# Shaping a minibinder for the BRCT domain of rice DNA polymerase lambda

The target was the BRCT domain of DNA polymerase lambda from Oryza sativa subsp. japonica.

Target sequence: DPDGMFRGVSAFVVPHAVQSRRLEVWKQRLAQMGGRVQEKLAAKGGGGAVTHVLAADAKALLRELDAAWLHRFRGSVVSFEWLEECLKSGERLPEHKFAI

Starting minibinder: DPDDLSEEELRRKYRDWNRFQFERYRPSFRRGLRRYLWAKKNGAAGAAPPPPGQPVPADPEVEATVDAVFRRIEADPEAYAEIYKEVMRAQ

All structures and binding outcomes described here came from computation, not from experiments.

## Helix 1 at target L62, helix 3 at target K97

The first variant, K13L, was predicted to bind more tightly than the starting design. The lysine, in binder helix 1, had rested against target L62 and hydrogen-bonded to its backbone. Leucine gave up the bond but kept the packing, probably making a better partner for that nonpolar side chain. Binder E7 also gained a salt bridge to target R63, while binder Y14 and W17 picked up target K59 and H71, respectively. This became the working design.

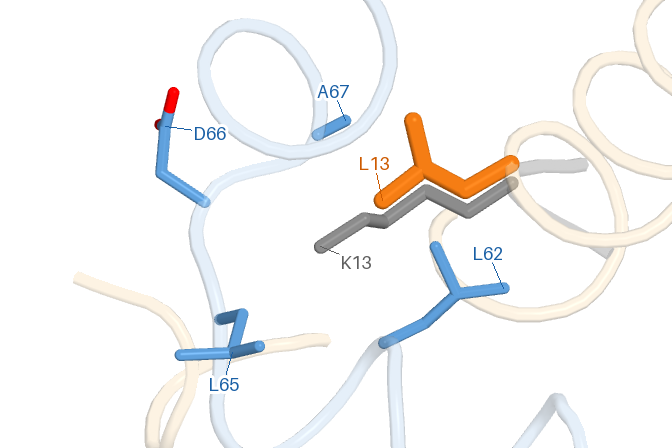
K13L beside target L62, L65, D66 and A67, with the old side chain in gray, the new one in orange and target residues in blue. In every panel, a dashed line is a polar contact in that particular model; the discussion ignores those that don't recur across predictions.

K85H+M88W, in helix 3, was expected to be a weaker binder and was set aside. Histidine lost the lysine's marginal contact with target E81, while tryptophan covered target H96 as well as the methionine's partner, K97. Losing a positive charge near a glutamate may have hurt, as may the bulky ring, but the two effects could not be separated.

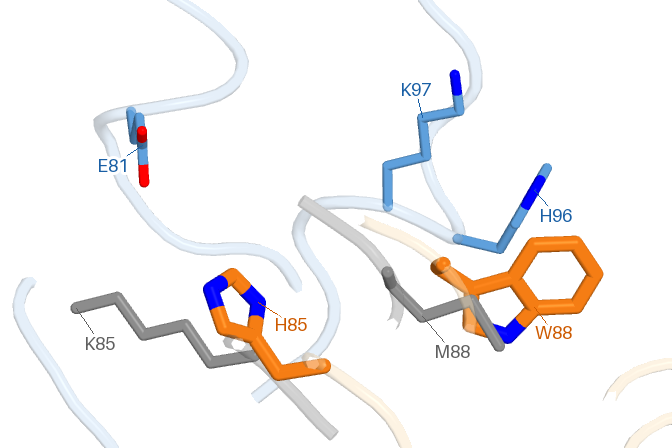
M88W and K85H with target E81, H96 and K97.

With L13Y+Y14Q+D16L+F20Y, all in helix 1, the binder was predicted to bind far more weakly. In the working design, L13 lay against target L62, Y14 against target A58, K59 and L62, and F20 against target H71, which binder D16 only grazed. The variant could not be placed reliably on the target, leaving no new contacts to explain the loss.

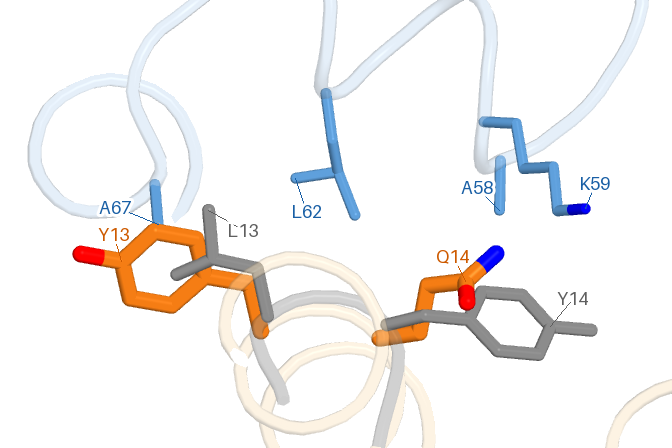
Y14Q and L13Y near target A58, K59, L62 and A67.

D1G+Y14E was expected to be a stronger binder and became the working design. Binder position 1, in the N-terminal loop, had no lasting contact before or after. At position 14, glutamate kept the tyrosine's packing on target A58 and K59 but let go of L62. A smaller, negative side chain may have suited the nearby lysine, although no salt bridge appeared and neither replacement was tested alone.

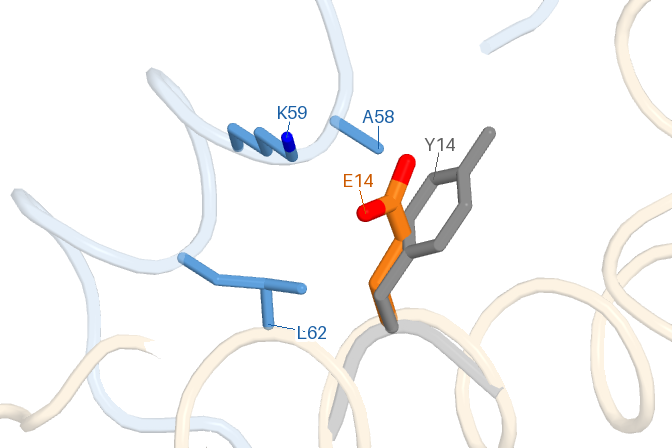
Y14E beside target A58, K59 and L62.

Next came E14V+F20L+T65A+Q91N, predicted to bind about as tightly as the working design, which stayed in place. Valine added target L62 to the contacts at position 14, whereas leucine 20 only brushed target H71, where phenylalanine had packed. Binder position 65, in helix 2, remained off the interface, and position 91 at its fringe. Elsewhere, binder W17 gained target L62, and binder E7 and K85 formed salt bridges with target K59 and E81. Gains and losses may have cancelled.

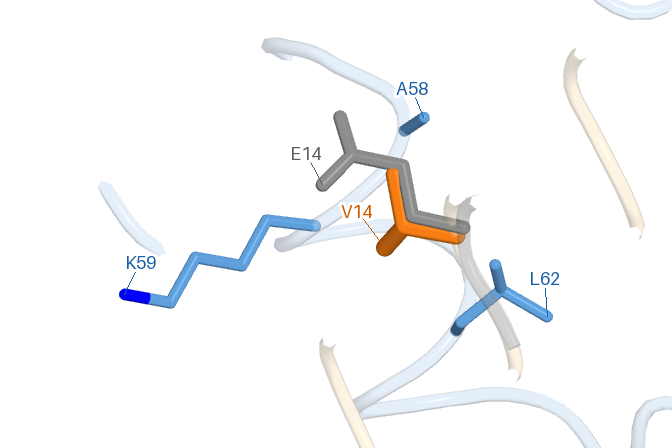
E14V with target A58, K59 and L62.

## Hydrogen bonds and salt bridges

L5Q+Q21E was expected to be a much weaker binder, and no dependable arrangement of the complex emerged. Binder L5, in the N-terminal loop, had hardly touched target L62, but Q21 in helix 1 had hydrogen-bonded to the backbone of target I100. Glutamine's amide can donate a hydrogen bond, while a charged glutamate side chain cannot. That offered a plausible explanation, without ruling out a role for L5Q.

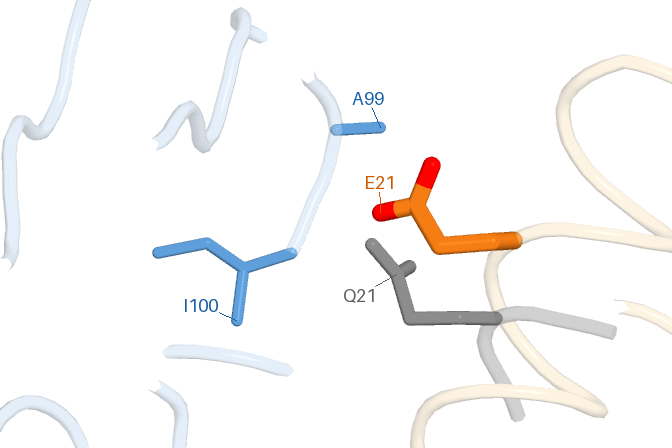
Q21E next to target A99 and I100.

The variant E7D+E14I+F20M+K85L was predicted to bind far more weakly than the working design. The shorter aspartate at position 7 lost the salt bridge to target R63, and isoleucine 14 traded target A58 for L62 while keeping K59. Methionine 20 still met target H71, position 85 still skimmed target E81, and binder W17 gained target L62. These modest shifts did not readily account for so large a drop.

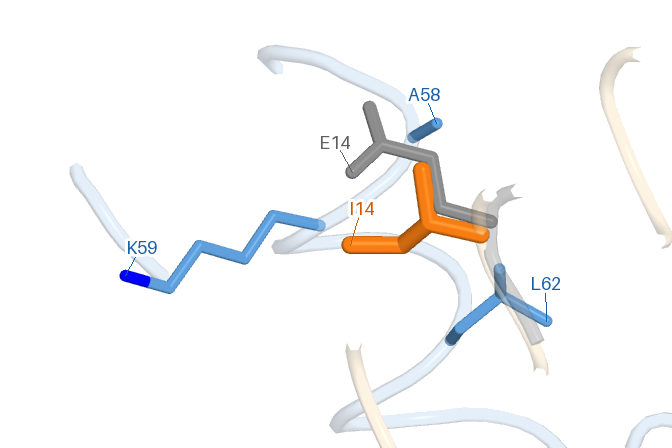
E14I alongside target A58, K59 and L62.

E7H+R24K+Y84M+R89Q yielded what was expected to be a weaker binder. Position 7 lost its salt bridge to target R63, and positions 24 and 84 lost hydrogen bonds to the target backbone at G75 and H96. Binder R89, in helix 3, had paired with target E81, bonded to the K97 backbone and leaned on F98; glutamine managed only a hydrogen bond to E81. New packing of binder Q21 on target I100 and a salt bridge from binder K85 to target E81 apparently did not compensate.

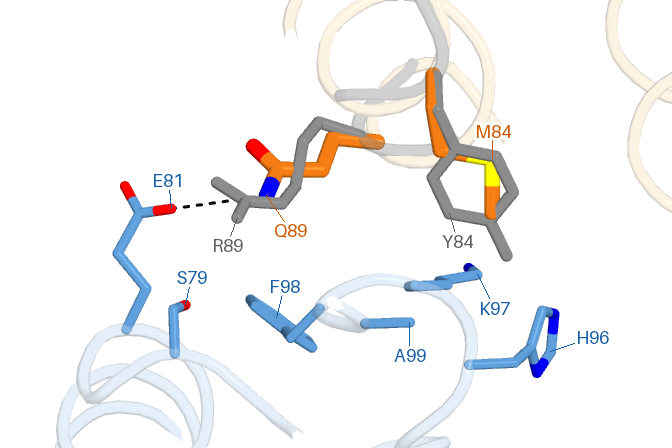
R89Q and Y84M among target S79, E81, H96, K97, F98 and A99.

## Along helix 1, from target A58 to H96

P2E+E14V+S28L+A58P was predicted to bind more tightly, and all four replacements entered the working design. Valine 14 reached target L62 in addition to A58 and K59. Farther along helix 1, leucine 28 settled against target H96, where serine had made no steady contact. In the binder's loops, position 2 stayed peripheral and position 58 stayed clear of the target. Binder W17 gained target L62, and binder E7 switched its salt bridge from target R63 to K59. Extra nonpolar packing probably helped, but E14V had also appeared in a variant that made no difference and could not take sole credit.

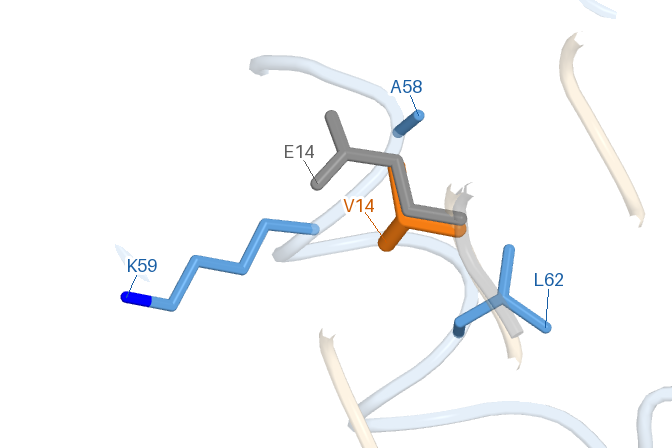
E14V facing target A58, K59 and L62.

L10F+F20Y+R24P+L28F was expected to be a far weaker binder than this new working design, and its position on the target was uncertain. Binder L10 had nestled against target K59, L62 and R63, with binder F20 and L28 on target H71 and H96. Binder R24 had only grazed target F73 and G75, but proline lacks a backbone amide hydrogen and may have disrupted helix 1. The larger aromatic side chains could also have crowded the interface.

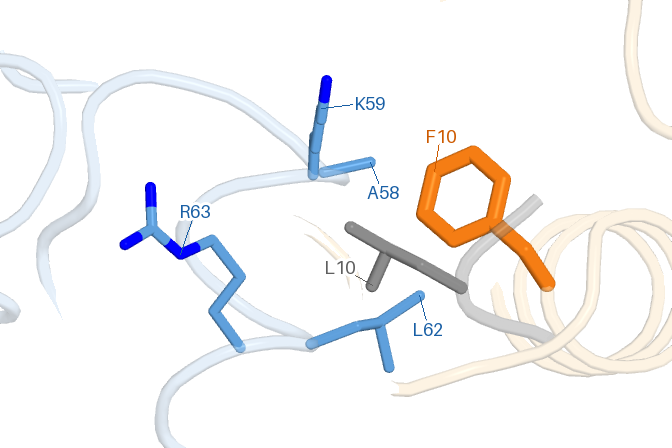
L10F with target A58, K59, L62 and R63.

On its own, L28I was predicted to bind about equally well. Isoleucine rested on target H96 just as leucine had, suggesting that this spot accepted either shape of medium-sized nonpolar side chain. The working design kept leucine.

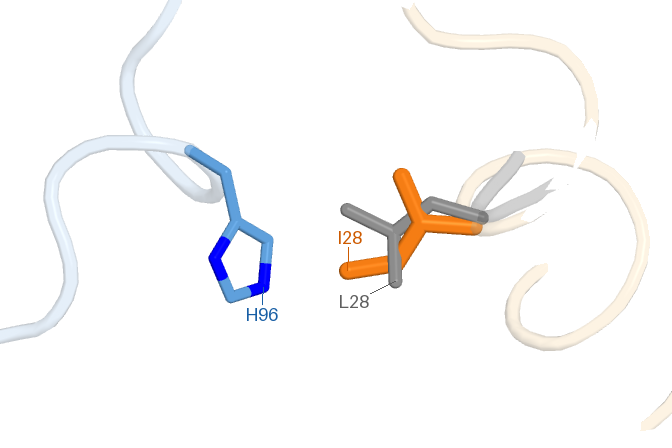
L28I beside target H96.

## The binder's ends and its two contact helices

G1M+L5Y was expected to be neither a stronger nor a weaker binder and was not kept. Methionine lost the glycine's faint contacts with target R63 and E64, and tyrosine brushed only target L62 where leucine had brushed R63 too. The N-terminal loop seemed to contribute little either way.

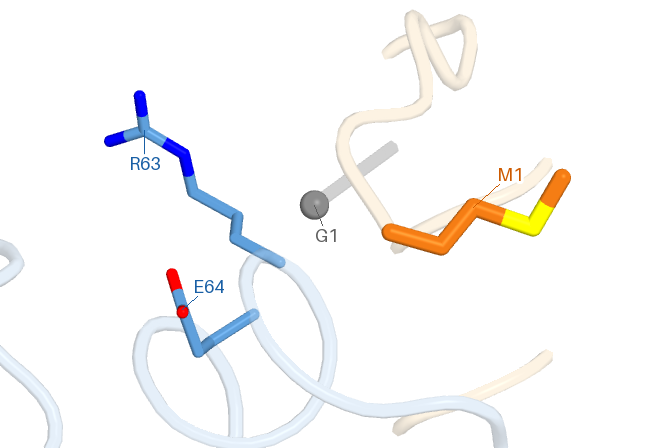
G1M near target R63 and E64.

The single replacement R89V left the binder predicted to bind about as tightly as before. Arginine had formed a salt bridge with target E81, hydrogen-bonded to S79 and the K97 backbone, and packed against E81 and F98. Valine retained only F98, so the contacts alone did not explain the tie. Perhaps the polar bonds had done little more than repay the cost of displacing water. Arginine stayed in the working design.

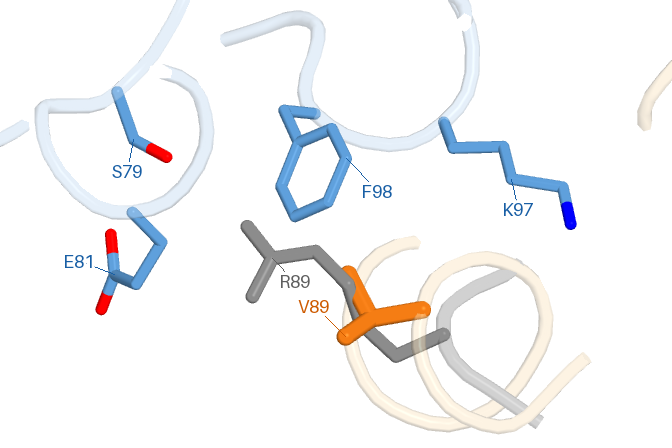
R89V with target S79, E81, K97 and F98.

W17E+Y84K+M88Q+R89I was predicted to bind much more weakly, with no trustworthy placement on the target. Binder W17 had lain against target L61, L62, L70, H71, V77 and I100 and hydrogen-bonded to the I100 backbone. Putting a small, charged side chain into that largely nonpolar site was a likely cause. However, the helix 3 replacements also changed residues that had engaged target H96, K97 and F98, so they may have shared the blame.

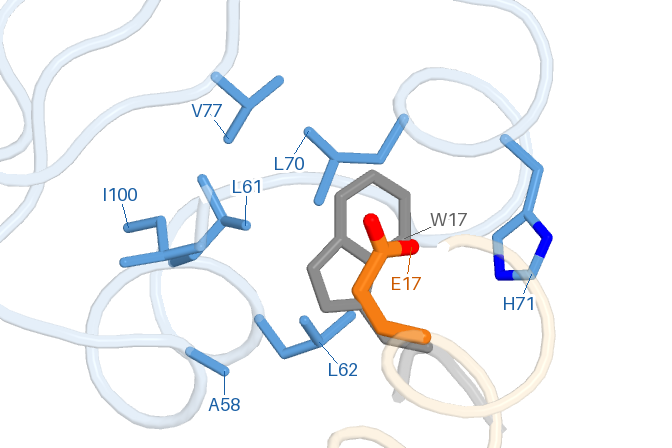
W17E, with the variant laid onto the earlier design's pose, among target A58, L61, L62, L70, H71, V77 and I100.

G1M+Q91N, which changed both ends of the chain, was expected to be a binder of similar strength. Methionine again made no steady contact, while position 91 went from grazing target K97 to forming a backbone hydrogen bond with it. A bond at a presumably mobile terminus may have been worth little, and neither replacement was carried forward.

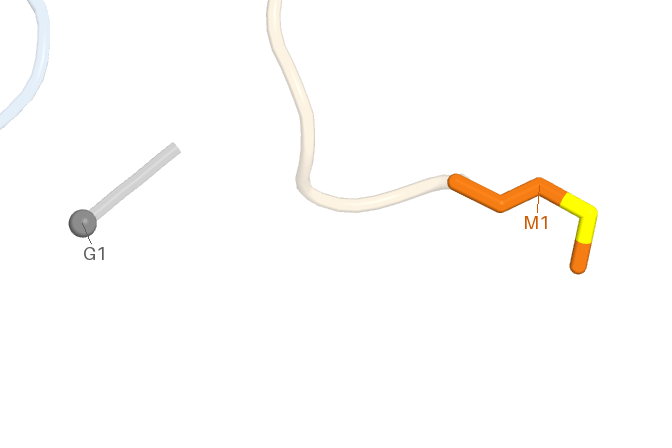
G1M, with the old binder laid onto the new pose and no target residue close enough to draw.

With G1K+V14M+Y25S+K85R, the binder was predicted to bind more weakly. Methionine 14 held target K59 and L62 but lost A58, and binder W17 slipped off target L62. Serine 25 gave up the tyrosine's packing on target H96 and A99. Position 1 stayed marginal and arginine 85 preserved the salt bridge to target E81, so lost packing along helix 1 seemed the likeliest explanation.

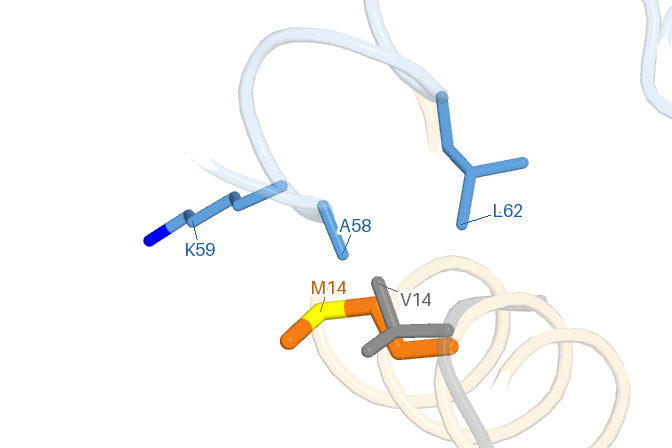
V14M beside target A58, K59 and L62.

## The whole interface

The best design carried D1G+P2E+K13L+Y14V+S28L+A58P relative to the start and was predicted to bind far more tightly, with a confidently modelled interface.

Its sequence: GEDDLSEEELRRLVRDWNRFQFERYRPLFRRGLRRYLWAKKNGAAGAAPPPPGQPVPPDPEVEATVDAVFRRIEADPEAYAEIYKEVMRAQ

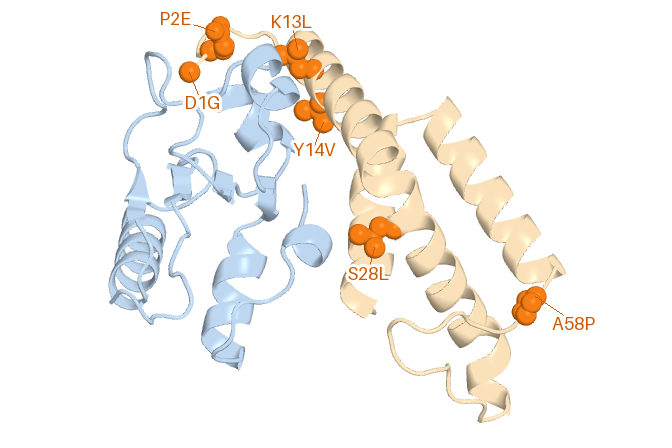
The whole final complex, with the target in pale blue, the binder in pale orange and side chains that differ from the start as orange spheres.

The predictions favored a mostly nonpolar face on binder helix 1, centered on a tryptophan at position 17 that filled the site around target L61, L70, V77 and I100. Binder L10, L13 and V14 covered target L62 and its neighbors, and leucine over lysine at 13 was the only gain isolated by a single replacement. Position 14 also accommodated glutamate. Farther along, the favored design put aromatic rings at binder positions 20 and 25, against target H71 and H96, and leucine at 28, where isoleucine served equally well.

Around that face, the predictions favored keeping binder Q21 and Y84 as hydrogen-bond partners for the target backbone, binder M88 against target K97, and the charges of binder E7 and K85 opposite target K59 or R63 and E81. That support came from combined replacements and was less certain. The chain ends tolerated change, and position 89 accepted valine despite arginine's many bonds. The combinations to avoid were those that put a negative charge at binder position 17 or 21, inserted proline into helix 1, or stripped away several polar contacts together.